# Nanobody substitutions against a DUF2285 domain

The starting design was a 119-residue nanobody (VHH) that could not be placed with confidence on its target, a DUF2285 domain-containing protein from Alphaproteobacteria. All structures and outcomes described here came from computation, and none was measured experimentally.

Target sequence: MTDYDRQHLKLYARLLDAEADDAPLADIVKILFGIDADAEPERAHKLHAGHLGRAHWMAENGYRNLIAG

Starting design: QVQLVESGGGLVQAGGSLRLSCTASGRTHSIHTVAWFRQAPGKEREFLATVYWGGSMKYYMDSVKGRFTISRDKGKNTVYLQMDSLKPEDTAVYYCTAHAYGYIDDYYWGQGTQVTVSS

Modelled complex:
Amino acid sequence: MTDYDRQHLKLYARLLDAEADDAPLADIVKILFGIDADAEPERAHKLHAGHLGRAHWMAENGYRNLIAG
Amino acid sequence: QVQLVESGGGLVQAGGSLRLSCTASGRTHSIHTVAWFRQAPGKEREFLATVYWGGSMKYYMDSVKGRFTISRDKGKNTVYLQMDSLKPEDTAVYYCTAHAYGYIDDYYWGQGTQVTVSS
Repeated sequence: MTDYDRQHLKLYARLLDAEADDAPLADIVKILFGIDADAEPERAHKLHAGHLGRAHWMAENGYRNLIAG
Repeated sequence: QVQLVESGGGLVQAGGSLRLSCTASGRTHSIHTVAWFRQAPGKEREFLATVYWGGSMKYYMDSVKGRFTISRDKGKNTVYLQMDSLKPEDTAVYYCTAHAYGYIDDYYWGQGTQVTVSS
């Protein structure tokens, strides 16, 4: 777990919660990253996929309680 | 160090169906997400759908929800895009992309496959 991860634990948790709620991608990236998915679709995807992938990895590799908490 | 090859594109009449494939090779163990984009002539690239490599999590943009289905073949390092009820406005080059574990620097693109929907 990196220093970046320690600073973004809440972001990871919110991404996982939004995914579990089937929130629309556009809402997720606007709320969590401050970007408009219609105006910047590639950037929206990159930020969402990268951070969500990291959140899943952490949850599967022993850090689930830190993210949930 | 990850290569992606799209296939399955072609000419189809409106209302028809196609299935696109995205096959990954190289260091595929590091892939966690695969997505589909498209780009029509003179337009910005459009994100369509994404799936997680190891799971069943899927996400679709409203423009294709209900008509397109993303899926994964666990045994073949392959992700599919099933496209049903095709419209002329779906005409575009379709690209798959992959994210590896880490940050945006681990982002890979295929070269694209053309889909043409005639009216």

Residues are numbered sequentially along each chain, with no antibody numbering scheme. Every substitution was made in the binder, and each variant was compared with the working design, the best one up to that point.

## CDR2 and its CDR3 partners

The first variant, Y59E, replaced a CDR2 tyrosine that, without a reliable pose, had no assignable contacts. Predicted affinity decreased. The glutamate variant had no dependable placement either, so no contact could explain the loss.

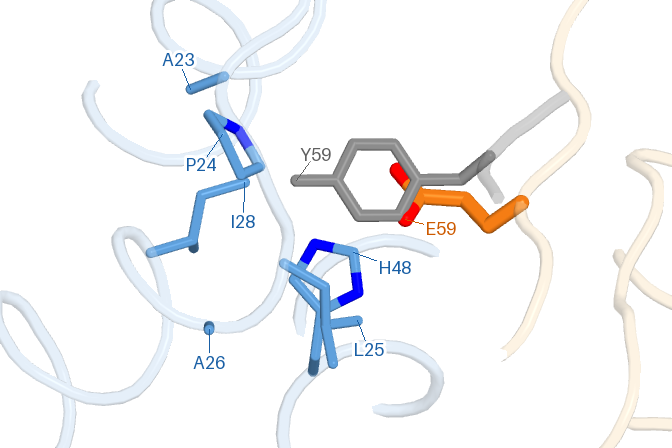
Y59E near target Pro24, Leu25 and His48, with the old side chain in gray, the new one in orange and target residues in blue. The close-ups each come from a single predicted structure, whose polar contacts are dashed; only those that persist from model to model count as bonds in the text.

Y59L was next paired with Y107F in CDR3, where the tyrosine likewise had no known partners. Predicted affinity was essentially unchanged, and the starting design was retained. Contacts did emerge, however: binder Leu59 lay against target Leu25, and binder Phe107 against target Lys46 and Ala49. Both suited nonpolar side chains, but together they brought no net gain.

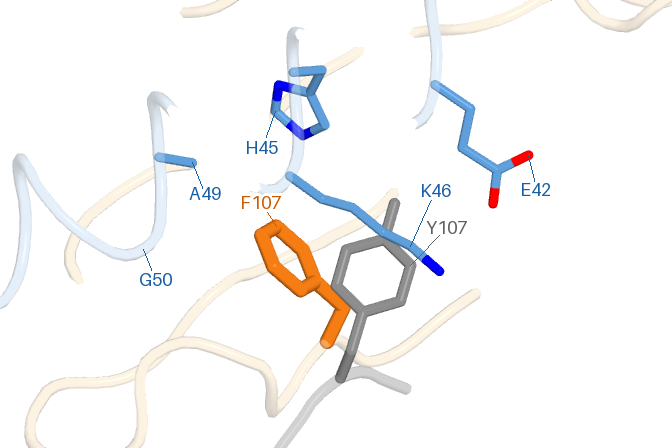
Y107F with target His45, Lys46, Ala49 and Gly50.

Y52D exchanged another unplaced CDR2 tyrosine for a short acidic residue. The variant scored below the working design. Its position on the target remained uncertain, leaving no structural explanation.

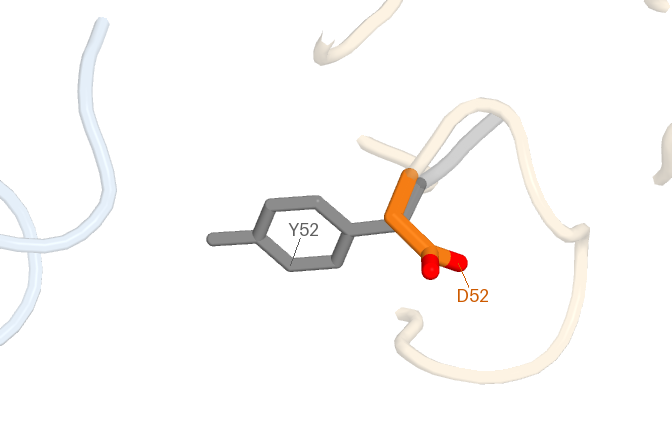
Y52D, with the old binder laid onto the new pose and no target residue close enough to draw.

Y59I tried a branched aliphatic side chain in place of Tyr59, whose partners were still undefined. This was predicted to weaken binding. No trustworthy pose appeared, so a nonpolar residue here was apparently not enough to settle the binder.

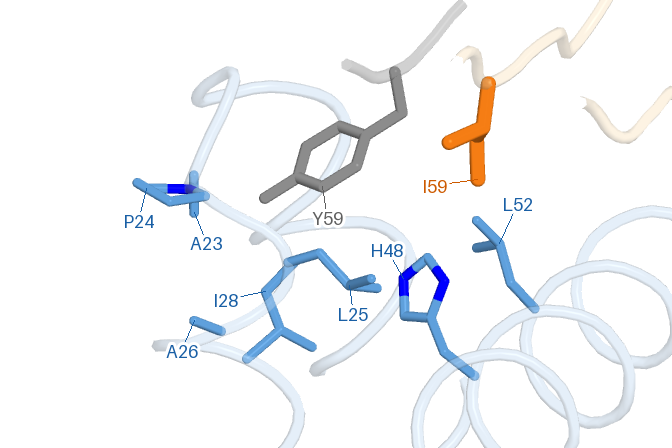
Y59I with target Pro24, Leu25, Ile28 and His48.

Y52F removed the hydroxyl of Tyr52, while G102N added a side chain to a CDR3 glycine; neither original residue had established contacts. Predicted affinity was lower. The complex stayed poorly defined, and the loss could not be assigned to either substitution.

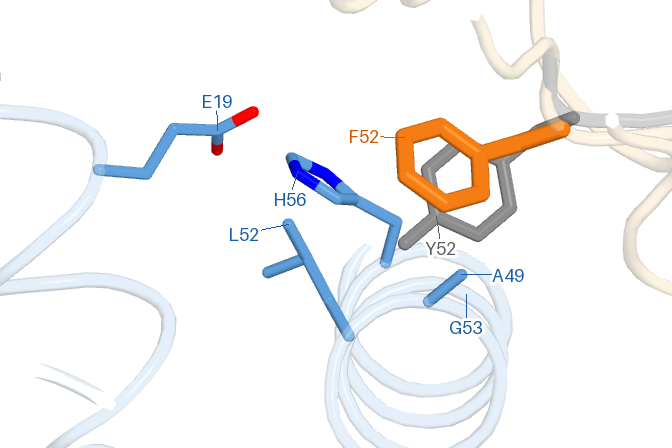
Y52F, with the old binder laid onto the new pose, near target Glu19, Leu52 and His56.

Y52R put a long, positively charged side chain in place of the same unplaced tyrosine. Predicted affinity increased, and this variant became the working design. The binder now had a defined pose, in which Arg52 formed a salt bridge with target Glu19 and a hydrogen bond to target His56. Reach and positive charge probably both helped, since neither aspartate nor phenylalanine could have made that salt bridge.

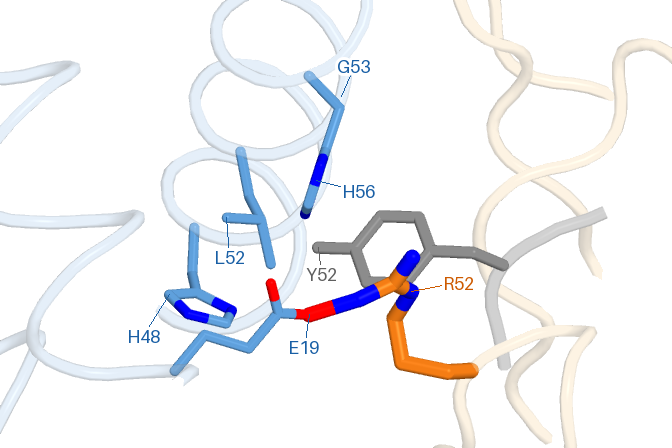
Y52R with target Glu19, His48 and His56.

## CDR3 and CDR1 along the helical face

Y107R replaced a CDR3 tyrosine that hydrogen-bonded to target His45 and rested on target Lys46. Predicted affinity fell. The arginine gained a salt bridge with target Glu42 and still touched Lys46, but brought its own positive charge close to that lysine. Binder His99 also lost contact with target Gly50. These costs may have outweighed both the new bridge and the relief of a like-charge encounter between binder Arg45 and Lys46.

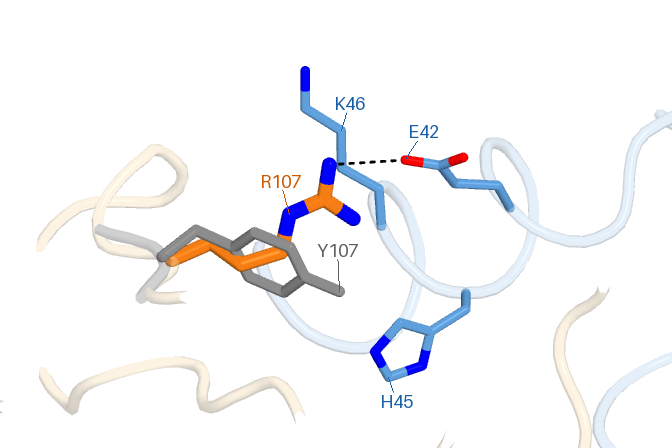
Y107R with target Glu42, His45 and Lys46.

In CDR1, T33W greatly enlarged a threonine that sat against target Ala49. The variant scored below the working design. The pose was no longer reliable, plausibly because an indole ring could not fit where the loop approached the helix so closely.

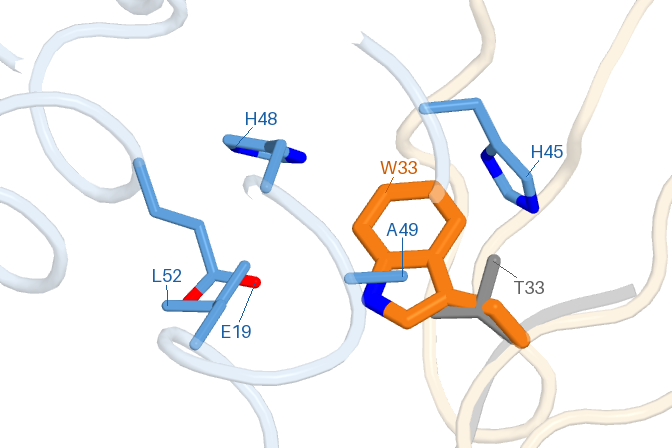
T33W with target His45, His48, Ala49 and Leu52.

G102D altered the CDR3 glycine, which only grazed target Gly53, Arg54 and Trp57. Predicted affinity dropped sharply. Despite the nearby arginine, the aspartate variant had no dependable pose. The loop may have needed the small size or backbone freedom of glycine, which would also fit the earlier result with asparagine.

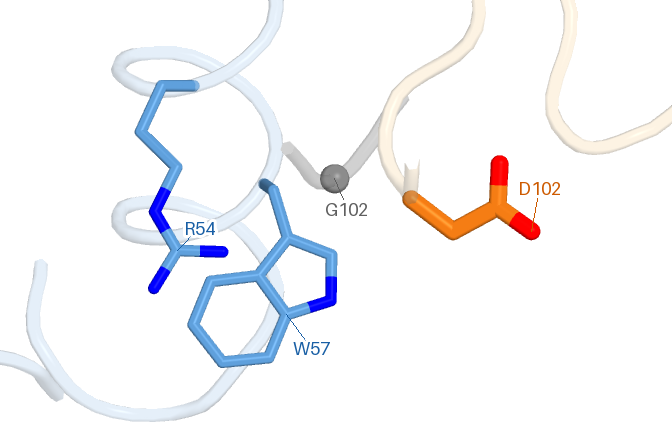
G102D with target Arg54 and Trp57.

T33A and Y107F were then combined, trimming the threonine on target Ala49 and the tyrosine that engaged target His45 and Lys46. Predicted affinity was much higher, and both substitutions entered the working design. Binder Ala33 only brushed Ala49, while Phe107 gave up the hydrogen bond and lay across Lys46 and Ala49.

The contacts of CDR2 shifted too. Binder Met57 moved from target Glu19 to Leu25, binder Tyr59 gained contact with target Ala37 and a hydrogen bond to Asp38, and binder Arg52 lost its bonds to Glu19 and His56. Less bulk against the helix may have let the binder seat differently, though neither substitution was tested alone.

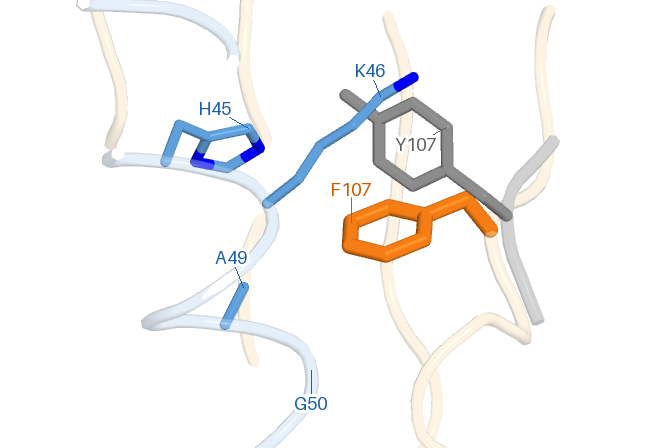
Y107F with target His45, Lys46, Ala49 and Gly50.

Y101N shortened a CDR3 tyrosine that spread over target Gly53, His56, Trp57 and Glu60. It was predicted to weaken binding. The asparagine made only a glancing contact with Trp57, and binder His32 lost its hold on target Ala49 and Leu52. The salt bridge from binder Arg52 to target Glu19 returned, but apparently could not make up for the surface the ring had covered.

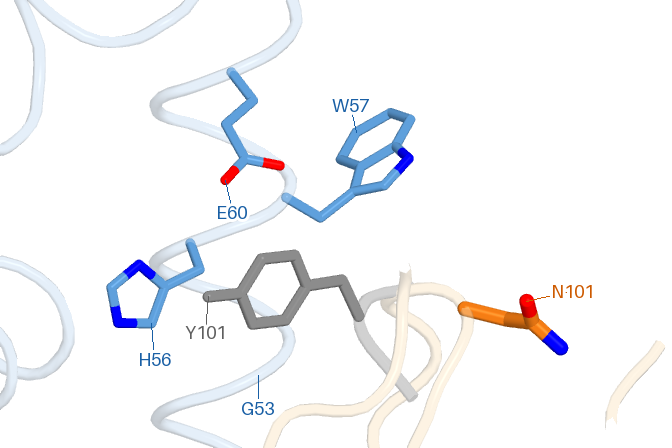
Y101N with target Gly53, His56, Trp57 and Glu60.

## CDR2 beside the target's loops

M57L changed a binder methionine that lay against target Pro24 and Leu25. Predicted affinity was lower. Leucine kept only Leu25, and in CDR3, His99 lost target Gly53 and Tyr101 lost target Trp57. The longer, more flexible methionine probably fitted this edge without displacing the rest of the binder.

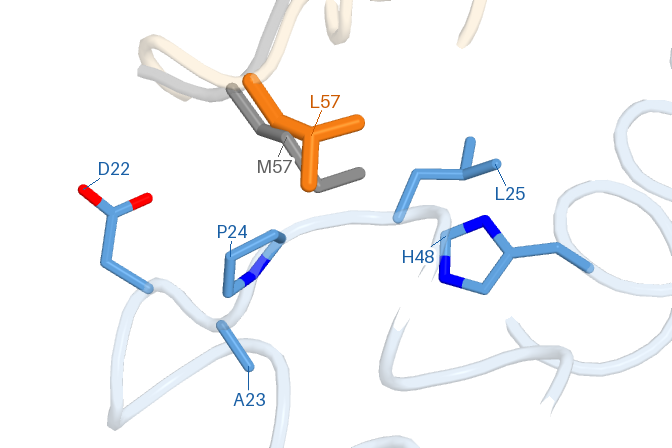
M57L with target Asp22, Pro24 and Leu25.

Y59K replaced a tyrosine that by now touched target Leu25 and Ala37 and hydrogen-bonded to target Asp38. The variant scored far below the working design. It could not be placed with confidence, even though lysine might in principle have paired with Asp38. The site seemed to favor a ring offering both nonpolar surface and a hydroxyl.

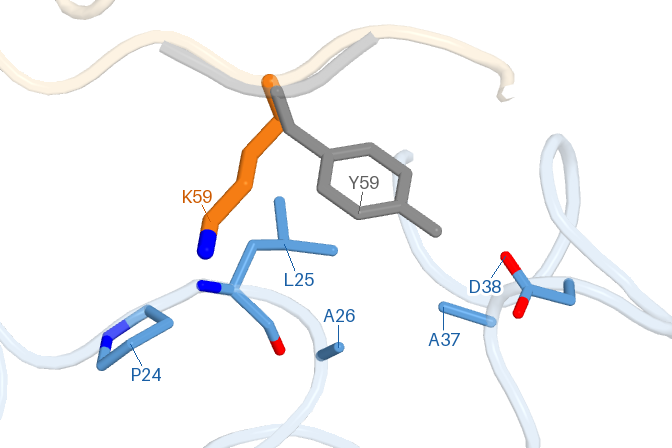
Y59K, laid onto the earlier design's pose, with target Leu25, Ala37 and Asp38.

## The two flanks of CDR3

A100R and F107D introduced opposite charges into CDR3. Ala100 had no persistent target contact, whereas Phe107 lay on target Lys46 and Ala49. Predicted affinity decreased steeply. Asp107 formed a salt bridge with Lys46 and Arg100 found no steady partner, while binder His99 lost its hydrogen bond to the Ala49 backbone and its contact with target Gly53. Either substitution could have disturbed the loop.

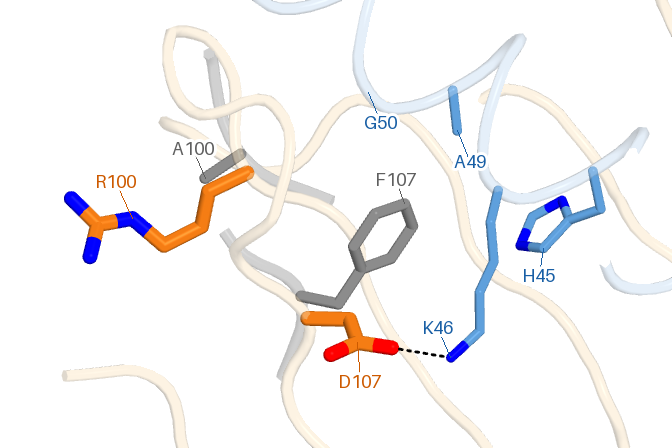
F107D and A100R with target His45, Lys46, Ala49 and Gly50.

A100R was also paired with D106E, at two positions that both lacked lasting target contacts. Again, predicted affinity was much lower. Neither new side chain engaged the target steadily. Binder Arg52 regained target Glu19 and Tyr101 hydrogen-bonded to target Glu60, but binder Met57 lost target Leu25 and Tyr59 lost Ala37 and Asp38. A change within CDR3 may thus have shifted the whole binder.

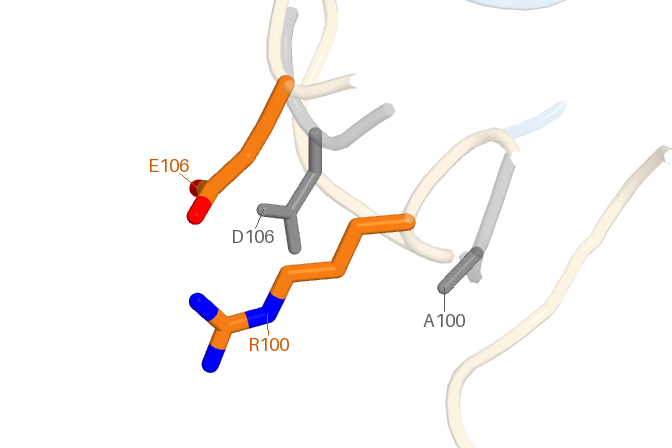
A100R and D106E, with no target residue close enough to draw.

H99F was combined with F107Y, which restored the original hydroxyl to the ring on target Lys46 and Ala49. Binder His99 had hydrogen-bonded to the Ala49 backbone and touched target Ala49, Gly50 and Gly53. The pair was predicted to weaken binding greatly. Phe99 reached target His45, Lys46, Ala49 and Gly50 but could not form that hydrogen bond, and Tyr107 kept only Lys46. Binder Tyr101 lost target Trp57, while Arg52 gained contact with target Glu19. The missing hydrogen bond was a plausible cause, but the two substitutions were not separated.

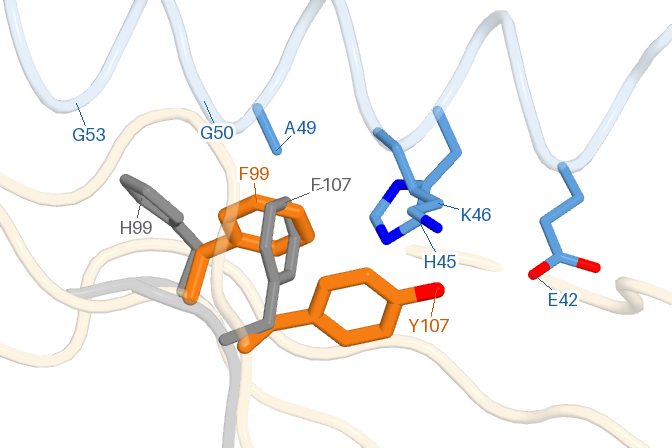
H99F and F107Y with target His45, Lys46, Ala49, Gly50 and Gly53.

F107L alone swapped the ring on target Lys46 and Ala49 for an aliphatic side chain. Predicted affinity fell by a large margin. Leucine made no lasting contact, and binder His99 lost its backbone hydrogen bond along with target Gly50 and Gly53. Hydrophobicity alone seemed insufficient: the flat ring probably both covered the helix and helped position His99.

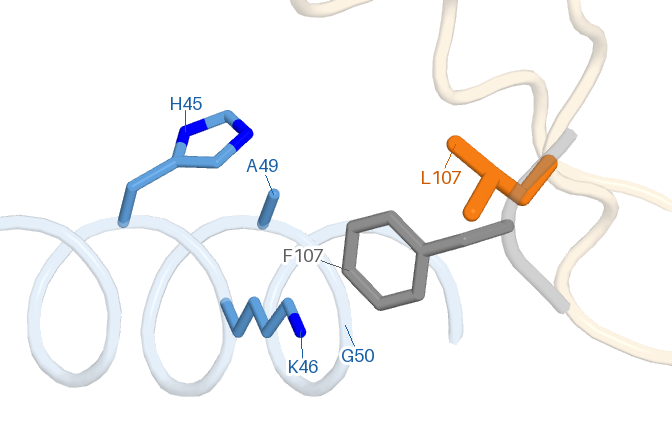
F107L with target His45, Lys46, Ala49 and Gly50.

D106E alone lengthened the CDR3 aspartate, which had no steady target partner, by one methylene group. The variant scored above the working design and replaced it. Glu106 had no steady partner either, so the contacts did not explain the gain. The result did point to A100R as the likely liability when those two substitutions were combined.

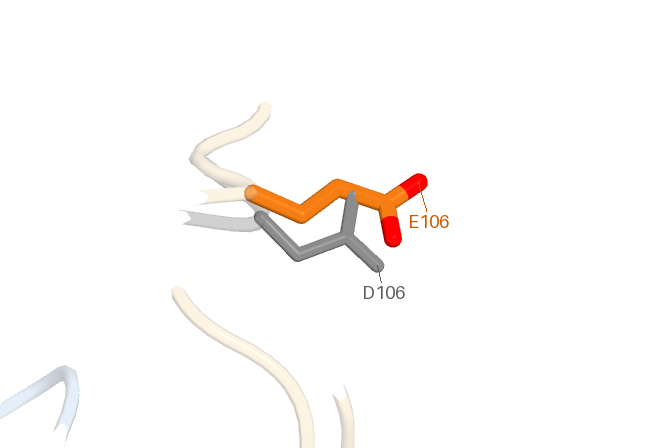
D106E, with no target residue close enough to draw.

## The tip of CDR2

S56G removed a binder serine that hydrogen-bonded to target Asp22. Predicted affinity decreased markedly. Glycine made only faint contact with Asp22, and although binder Met57 picked up target His48, binder His99 lost target Gly53 and Tyr101 lost target Glu60. The serine probably tethered CDR2 to the target loop, and glycine's flexibility may have added to the loss.

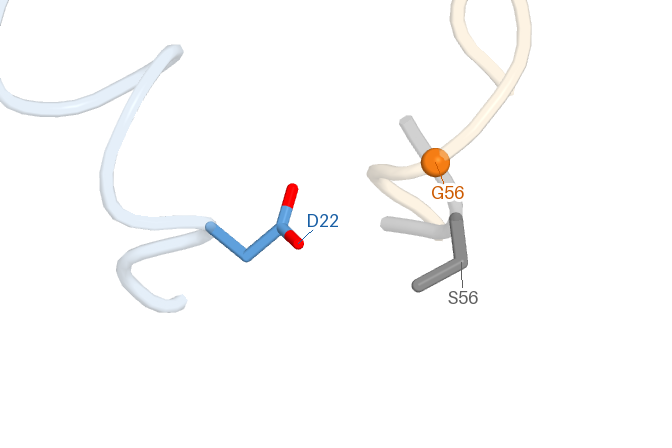
S56G with target Asp22.

## The complete interface

The best design overall carried T33A, Y52R, D106E and Y107F. It had a confidently modelled interface and far higher predicted affinity than the starting design.

Final design: QVQLVESGGGLVQAGGSLRLSCTASGRTHSIHAVAWFRQAPGKEREFLATVRWGGSMKYYMDSVKGRFTISRDKGKNTVYLQMDSLKPEDTAVYYCTAHAYGYIDEFYWGQGTQVTVSS

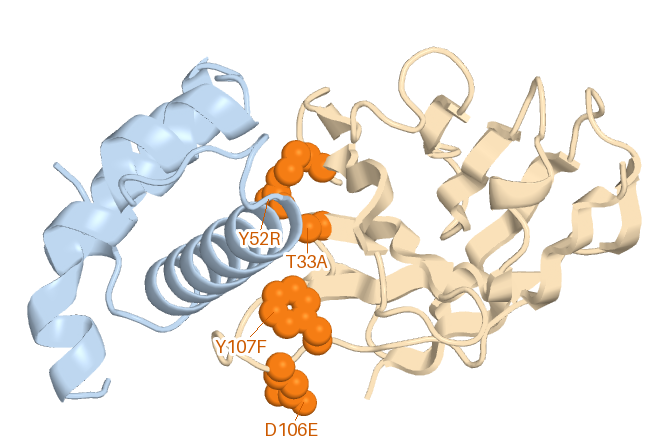
The whole final complex, with the target in pale blue, the binder in pale orange and side chains that differ from the start as orange spheres.

## What this target wants from a binder

The predictions favored a close fit to the flat helical patch formed by target Ala49, Gly50 and Gly53. Binder His32 and His99 each hydrogen-bonded to the Ala49 backbone, and Gly102 made a backbone hydrogen bond with Gly53. Small residues were favored at binder positions 33 and 102, with aromatic rings on either side: Phe107 on target Lys46 and Ala49, and Tyr101 on target His56, Trp57 and Glu60. Binder Ile104 added contacts with target Tyr4, Gly50, His51 and Arg54.

In CDR2, the preferred residues were serine at 56 for target Asp22, methionine at 57 for Leu25, and tyrosine at 59 for Leu25, Ala37 and Asp38. Arginine did best at 52; its salt bridge with target Glu19 came and went among variants but was present in the final model. Framework Phe37, Arg45, Phe47 and Met61 covered target Pro41, Glu42 and His45, though none was varied. Glutamate was favored at binder position 106 for reasons the contacts did not reveal.

The predictions argued against bulk at binder positions 33, 102 and probably 100, against giving up the rings at 59, 101 and 107, and against removing the hydrogen-bonding side chain at 56 or, less certainly, 99. A nearby target charge was a poor guide by itself, since variants that traded the ring at 107 for a salt bridge had lower predicted affinity with either charge.